# A nanobody against an Aha1-like domain: aromatic surface among charged residues

A site that mixes aromatic rings, exposed backbone and acidic side chains sets a binder a difficult task: it must cover the nonpolar surface without leaving polar groups stripped of water and unpartnered. The target here, an Activator of Hsp90 ATPase homologue 1/2-like C-terminal domain-containing protein from the Terrabacteria group, presented such a site to a 112-residue nanobody.

Target sequence: MAFPDRIERTVEIAHPPAKVWAALTTAEGLSAWFGNEAGIDLRPGGSAWMKWEGGHTADMRVERVEEPTVFGFTWRMAELPEDDPRRTYVEFTLEPVSTGTRLTVVETGFAQLTDEVHRKEYDGHTEGWARELGELVDHLDAAA

Starting nanobody: EVQLVESGGGLVQAGGSLRLSCVASGISSRLNPAAWYRQPPGNERDWVATIGFMFKFYADSVKGRFTVSRDNAKNTLYLQMNSLEPEDTATYYCWDTKRKIWGQGTLVTVSS

Predicted structure:
């Protein structure tokens, strides 16, 4: 059986693309809905990070910045050893629509995983994106 | 107002298991991310585990023995504690990491 490579999730957000963009690409935005703390050097090749309670950090590399429509980064999968080079790629695409923004997240690279532990990452991220996008919408709605 | 209520603590023999619950109440209580802490008698609170929608993290001392989970429909976090040791004796707290709200705590006592 082949391991799935790709997750895709789309939501409609009742806020303009510039607001959605800031929530995805600034330290303040990311720390409001996604992690507890964050930092980001928003340029291709720039470093970014998010930190959760307990001192755990997701290290990211910014790959793509086309403001306010495309933001992409790579990051390591949490269950892998710290020095494991395997990464997935996450890309947000923001499309202006009459009611606000259509936001799509795509994560690719899960085909690198070949066992049950690594399969848990795919399933966890599939459910996780569906629910974290709900946190983003709630954050933006509350801030309005 | 968001309130967190832990339950499931008690007295258990070494090697045994317990499942703790943390029920959140309030209008928009999602408990994401959230954490479990424990406070051994006479000591500071120690981080045990963190759960978000995408990630789970564990302190080294509990990896492989404890499992954190959530039931989003019930707005409830769980901590499954297996292979308990006397050193796990503590008051266990759930912690809403975004709202900075502690639960009341539930006491776990592990006897030899």
């Amino acid at each position: 059986m082949a391991f799935p490579d790709r997750i895709e999730r789309t939501v409609e957000i009742a806020h303009p693309p510039a607001k959605v963009w800031a929530a995805l690409t600034t330290a303040e935005g990311l720390s409001a809905w996604f992690g507890n703390e964050a930092g980001i050097d928003l340029r291709p090749g720039g470093s970014a990070w998010m930190k959760w309670e307990g001192g755990h950090t997701a290290d990211m590399r910014v790959e793509r910045v086309e403001e306010p429509t495309v933001f992409g980064f790579t990051w390591r999968m949490a269950e892998l050893p710290e020095d494991d080079p395997r990464r997935t790629y996450v890309e947000f695409t923001l499309e202006p629509v009459s009611t606000g923004t259509r936001l799509t997240v795509v994560e690719t690279g899960f085909a690198q995983l070949t066992d049950e532990v690594h399969r848990k990452e795919y399933d966890g991220h599939t459910e996780g994106w569906a629910r974290e996008l709900g946190e983003l919408v709630d954050h933006l709605d509350a801030a309005a | 107002e968001v309130q967190l209520v832990e339950s499931g603590g008690g007295l258990v023999q070494a090697g045994g298991s317990l499942r703790l619950s943390c029920v959140a109440s309030g209008i928009s209580s999602r408990l994401n991310p959230a954490a479990w802490y424990r406070q051994p008698p006479g000591n500071e609170r120690d981080w045990v585990a963190t759960i978000g929608f995408m990630f789970k993290f564990y302190a080294d001392s509990v990896k492989g023995r404890f499992t954190v989970s959530r039931d989003n429909a019930k707005n409830t976090l769980y901590l499954q504690m297996n292979s308990l040791e006397p050193e796990d004796t503590a008051t266990y707290y759930c912690w809403d990491t975004k709202r900075k709200i502690w639960g009341q705590g539930t006491l776990v006592t592990v006897s030899s």

All structures and outcomes were computed, and none was tested by experiment. Numbering runs sequentially along each chain and follows no antibody scheme.

Initially, the nanobody's CDR2 loop lay against the target's aromatic residues, CDR1 reached target E135 and D138, and CDR3 joined other binder residues around target E53. Each mutant was compared with the baseline, the best design up to that point.

## A35Y and K98L

This pair was predicted to be severely damaging. Binder A35 had rested against target E53, while K98 hydrogen-bonded to the backbone of target A32 and W33. Tyrosine may have crowded the first site, and leucine cannot supply those bonds, but no reliable binding geometry emerged to test either idea.

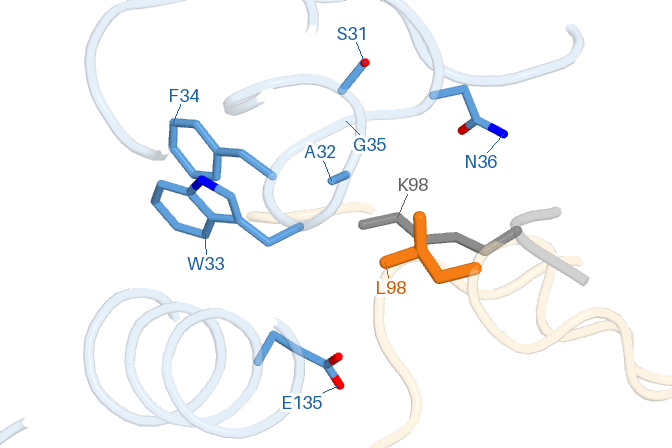
K98L near target A32, W33 and G35, with the old side chain gray, the new one orange and target residues blue. Throughout, dashed lines are the polar contacts of just the one model drawn; the description keeps to bonds found in a majority of the models.

## R30S and Y58G

The predicted effect of R30S with Y58G was negative. Binder R30 had formed salt bridges with target E135 and D138, whereas serine only grazed target R131. Glycine removed a marginal contact with target H56, and binder K98 lost its hold on target W33. The missing charge pairs were a plausible cause.

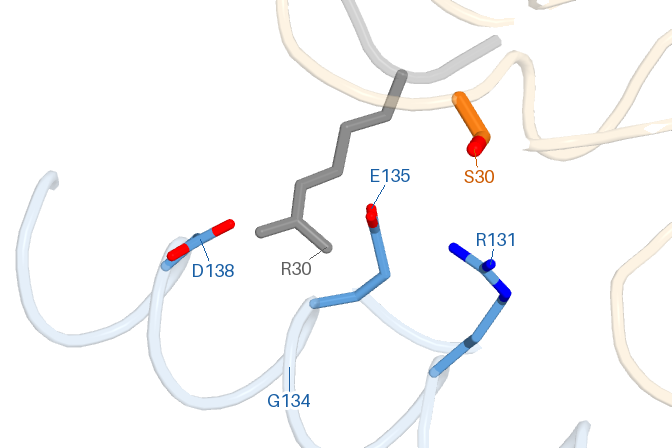
R30S beside target R131, E135 and D138.

## R30V and K98T

Together, R30V and K98T were predicted to be highly damaging. Two long cationic side chains, one paired with target E135 and D138 and the other bonded to target backbone, became short and neutral. The complex could not be modelled with confidence, so the new contacts were unknown.

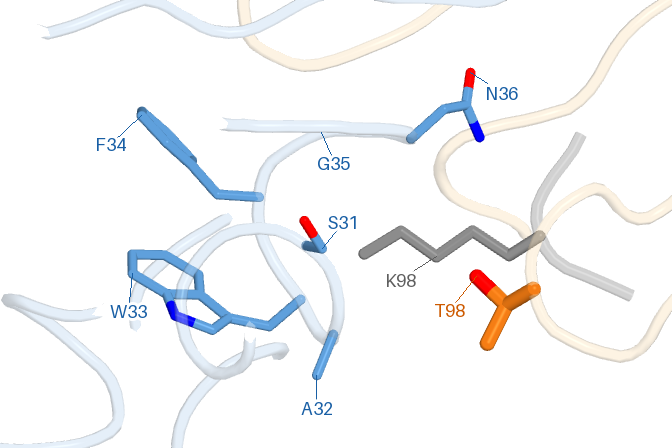
K98T beside the target segment from S31 to N36.

## P33N and F57Y

This mutant was predicted to be advantageous. Binder N33 kept proline's contact with target W52 and added a hydrogen bond to the backbone of target F34. Binder Y57 left target W52 to lie along G54, G55 and H56, where the glycines let a flat ring approach closely. Either substitution could have supplied the gain, and both entered the baseline.

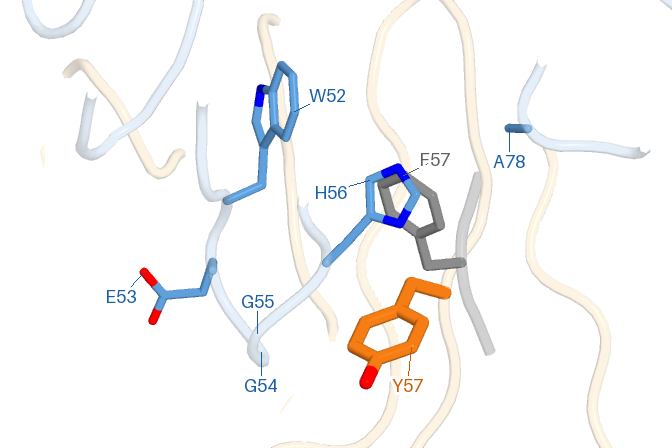
F57Y with target W52, G54, G55 and H56.

## N32A and M54F

N32A with M54F had a positive predicted effect, and both were carried forward. Binder F54 retained methionine's contacts with target W75, H125, G128 and W129 and added F34 and E132, suggesting a fuller fit in this aromatic pocket. Binder A32 touched target E135 more lightly than asparagine had, while binder K98 gained a salt bridge to that glutamate.

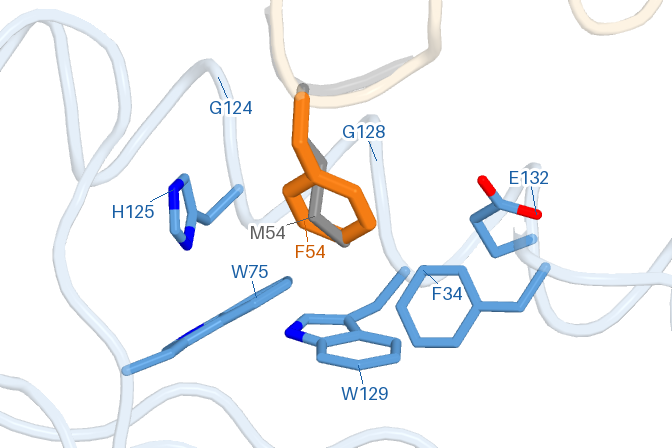
M54F among target F34, W75, H125 and W129.

## F54Y and Y57H

These substitutions were predicted to be tolerated, with no clear gain, so the baseline stood. Binder Y54 moved from the pocket toward target E79 and E121 and bonded to the backbone of target K120. Binder H57 kept tyrosine's contacts and bonded to the backbone of target G54. New hydrogen bonds from binder S28 and S29 to target D138 may have helped offset the lost pocket contacts.

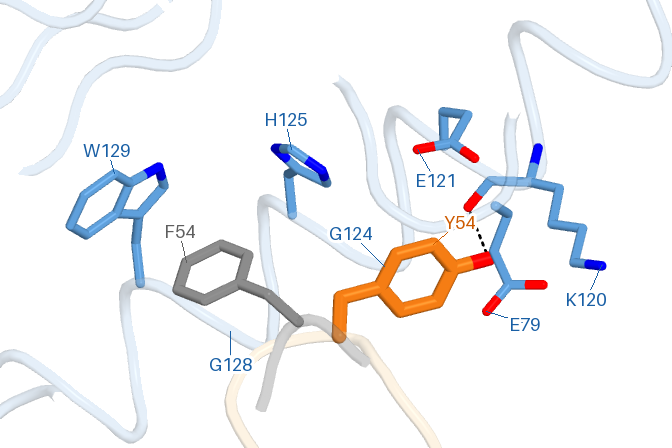
F54Y with target E79, K120, E121 and H125.

## R30H and T50N

The predicted effect of this pair was strongly negative. Binder H30 hydrogen-bonded to target R131 in place of arginine's salt bridges to E135 and D138, as might suit a shorter, mostly neutral side chain. Binder N50 still touched target E53 but lacked threonine's bond to its backbone. Two separate polar attachments were thus lost together.

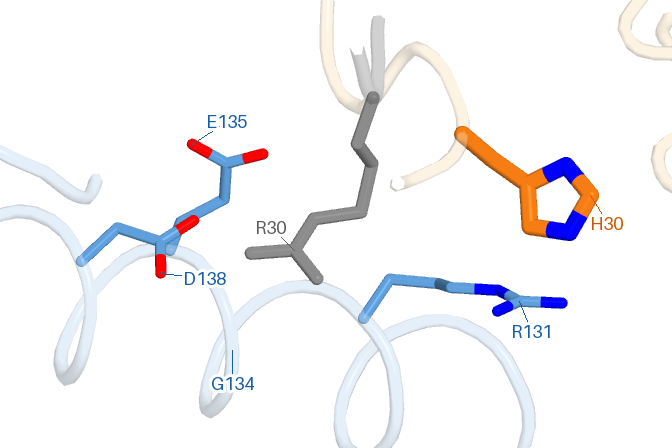
R30H near target R131, E135 and D138.

## N33Y, F53Y and Y57Q

The triple mutant was predicted to be damaging, although each new side chain made a hydrogen bond: Y33 to target E132, Y53 to target E135 and Q57 to the backbone of target H56. Packing on target G54 and G55 disappeared, as did the salt bridge from binder K98. Added hydrogen bonds may yield little when they merely replace bonds to water.

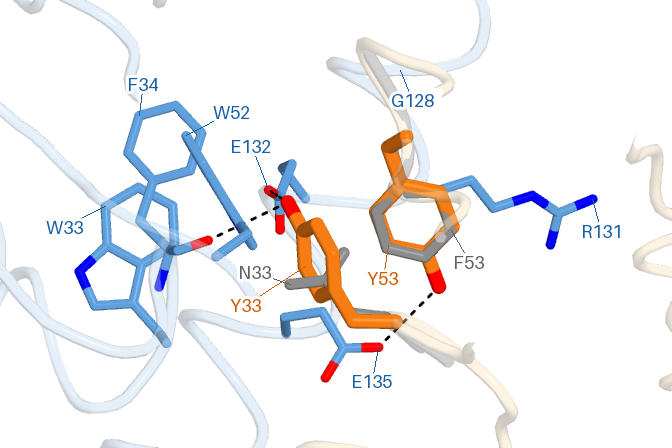
F53Y and N33Y with target W52, R131, E132 and E135.

## A34V and R99K

A34V with R99K was predicted to be advantageous and became the baseline. Neither position held a steady target contact before or after. Elsewhere, binder N33 regained packing on target W52, while binder W95 lost its bond to target E53 and binder K98 its salt bridge. These contacts did not explain the improvement.

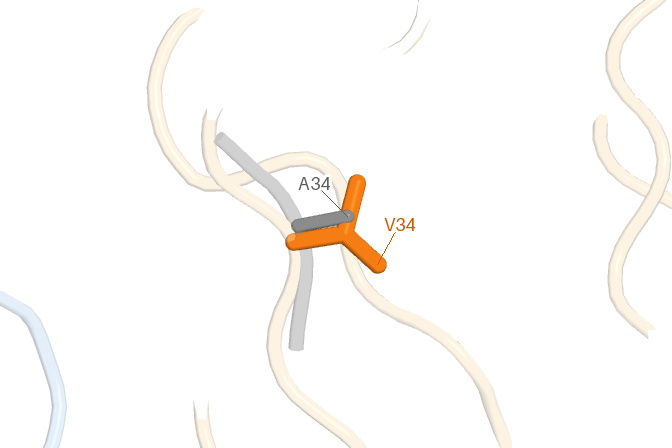
A34V, with no target residue near enough to be drawn.

## A35G and T97V

A large negative effect was predicted for these substitutions. Glycine removed the contact between binder A35 and target E53. Valine preserved the packing of binder T97 on that glutamate but, having a methyl in place of the hydroxyl, lost the hydrogen bond to target N36. Either small loss may have loosened a closely fitted region.

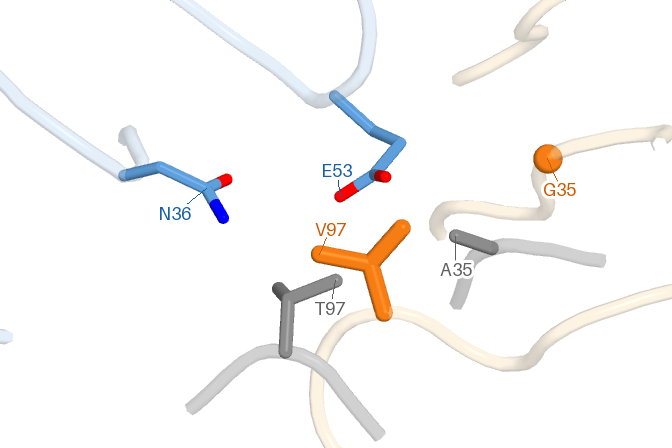
T97V and A35G beside target N36 and E53.

## A32N, Y57E and K98R

This combination was predicted to be damaging. Binder N32 gained a hydrogen bond to target E135, and R98 bonded to the backbone of target S31, W33 and G35, a stretch that lysine had only skimmed. However, binder E57 bonded to target H56 without covering G54 and G55, and binder R30 lost its salt bridge to target E135. The losses apparently outweighed the additions.

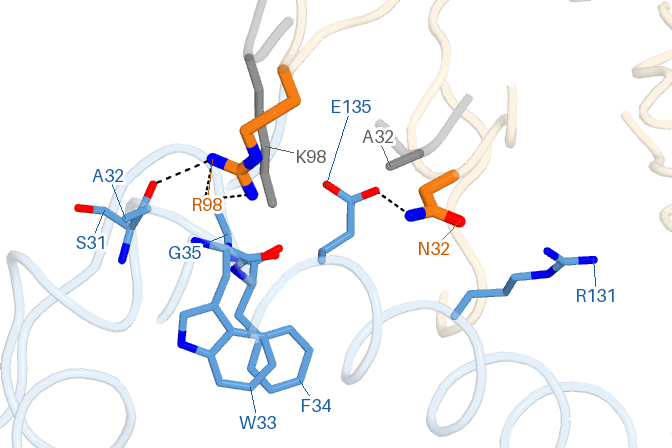
K98R and A32N with target S31, W33, G35 and E135.

## F54A and Y57S

Removing both rings was predicted to be tolerated, and the baseline was unchanged. Binder A54 reached only target G124 and H125, and S57 scarcely met target E53 and H56. New hydrogen bonds from binder N33 to target W52 and from the binder R30 backbone to target R131 may have compensated, though the contacts did not fully explain such tolerance.

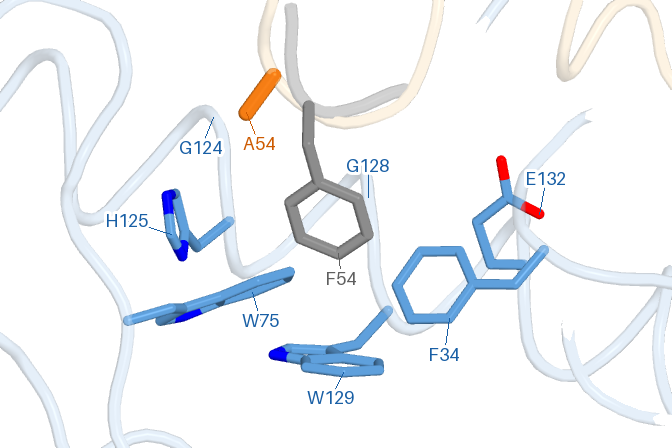
F54A with target F34, W75, G124, H125 and W129.

## F54L and K98R

F54L with K98R was predicted to be severely damaging. Leucine touched the same pocket residues as phenylalanine, and arginine added bonds to the backbone of target S31, W33, F34 and G35. Binder N33, T50 and Y57 lost packing on target W52, E53 and G55, respectively. A shifted fit was possible, but the local contacts gave no clear reason for so large a penalty.

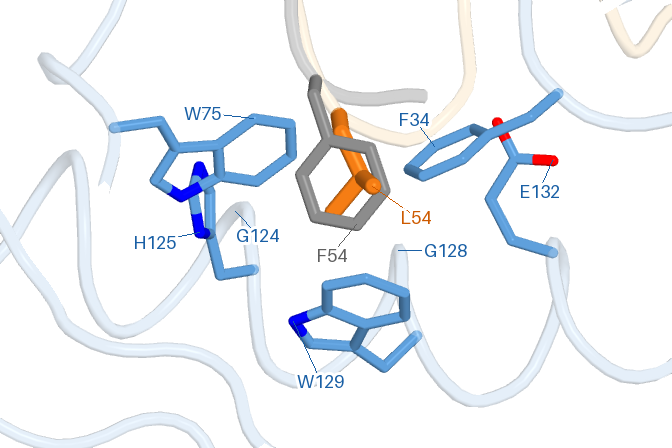
F54L among target F34, W75, H125 and W129.

## V34M, F54A and K98I

The predicted effect was positive, and all three substitutions were retained. Binder A54 again touched only target G124 and H125, but neighbouring binder F53 now occupied the aromatic pocket. I98 packed against target W33 and G35, replacing lysine's glancing contacts, while M34 made no steady target contact. In this mutant, binder K99 formed salt bridges with target E135 and D138. The gain may have come from this repacking as a whole.

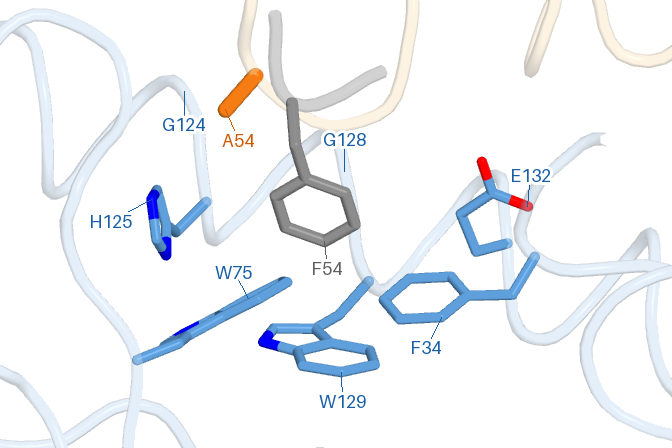
F54A beside target G124, H125, G128 and W129.

## A54V, Y57F and K99I

For this mutant, the predicted effect was strongly negative. Binder V54 kept alanine's contacts, and F57 shifted from target G54 toward W52. I99 gave up lysine's salt bridges to target E135 and D138, and binder R30 lost its bond to the backbone of target G134. Weaker pairing with the acidic helix was a likely contributor, though it was not isolated.

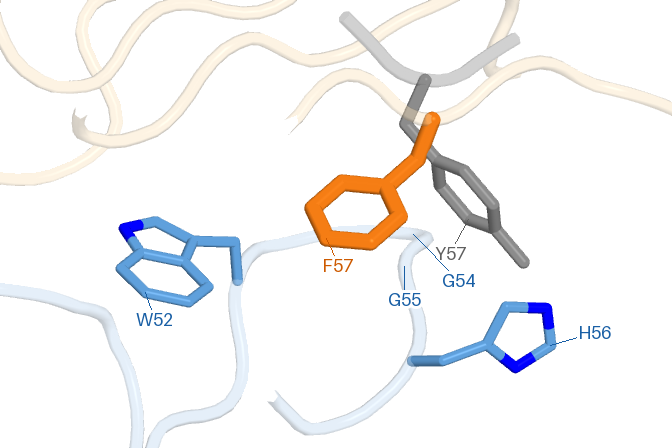
Y57F with target W52, G54, G55 and H56.

## R30F, L31W and F55L

These three substitutions were predicted to be highly damaging. Binder F30 lay against target R131, abandoning arginine's bonds to target G134 and D138, while W31 remained as peripheral as leucine. At binder position 55, contact moved from target W52 and H56 to A78 and E79. The new hydrophobic contacts seemed a poor exchange for charge pairing and aromatic packing.

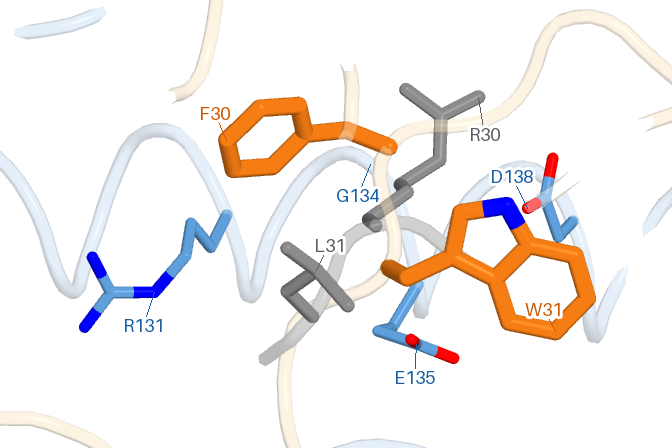
R30F and L31W near target R131, G134, E135 and D138.

## A32L and F53L

The double leucine mutant had a negative predicted effect. Binder L53 still met target H125, G128 and W129 but no longer reached F34 and W75, suggesting that it filled the pocket less well than a ring. Binder L32 stayed on target R131 and traded E135 for E132.

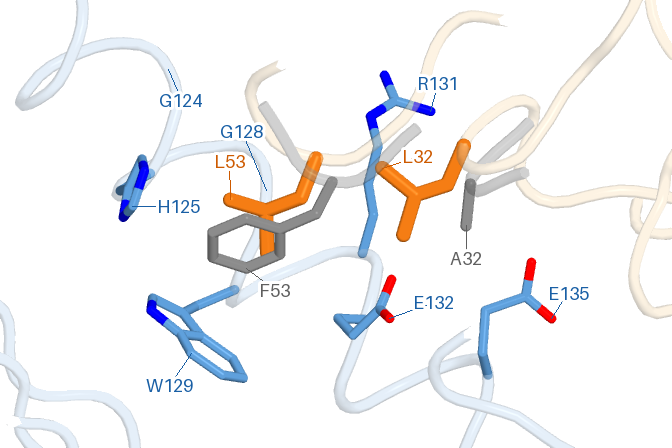
F53L and A32L with target H125, W129, R131 and E132.

## Y57N and D96S

Y57N with D96S was predicted to be damaging. Serine removed a like-charge approach between binder D96 and target E135, which would ordinarily be expected to help. Binder N57, however, replaced the ring's broad contact with target G54, G55 and H56 by a hydrogen bond to the G54 backbone, and this may have cost more.

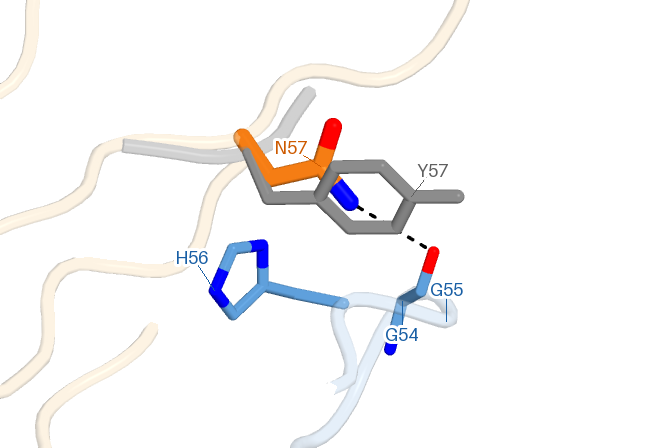
Y57N beside target G54, G55 and H56.

## What the target favored

The best design was the V34M, F54A and K98I mutant, which also carried N32A, P33N, F57Y and R99K. Its interface was modelled with confidence and predicted to be far better than the starting one.

Final nanobody: EVQLVESGGGLVQAGGSLRLSCVASGISSRLANMAWYRQPPGNERDWVATIGFAFKYYADSVKGRFTVSRDNAKNTLYLQMNSLEPEDTATYYCWDTIKKIWGQGTLVTVSS

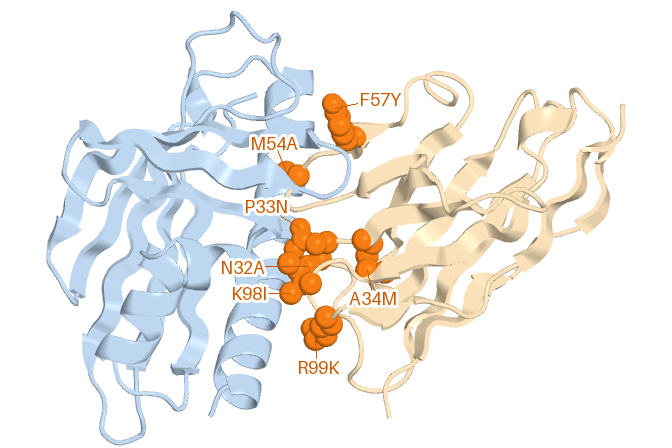
The final complex, with the target pale blue, the binder pale orange and side chains that differ from the start as orange spheres.

The predictions favored positive charge facing target E135 and D138, supplied by binder R30 and K99. Every mutant that neutralized either fared worse, although always with other substitutions present. They also favored a phenylalanine in the pocket lined by target F34, W75, H125 and W129, finally provided by binder F53 with a small A54 beside it.

Along target W52 to H56, the preferred partners were the aromatic binder residues F55 and Y57, with N33 hydrogen-bonding to target W52 and E132. Histidine and serine at position 57 appeared in tolerated mutants, but glutamine, glutamate and asparagine only in damaging ones. Target E53 was best served by hydrogen bonds from binder Y37, T50 and W95, with A35 left intact and T97 bonding to target N36.

Position 98 depended on context: isoleucine packed on target W33 and G35 in the best design, whereas leucine, threonine and arginine occurred in damaging combinations. Overall, the predictions argued against removing the cations, disturbing the surroundings of target E53, or trading broad ring contacts for extra hydrogen bonds.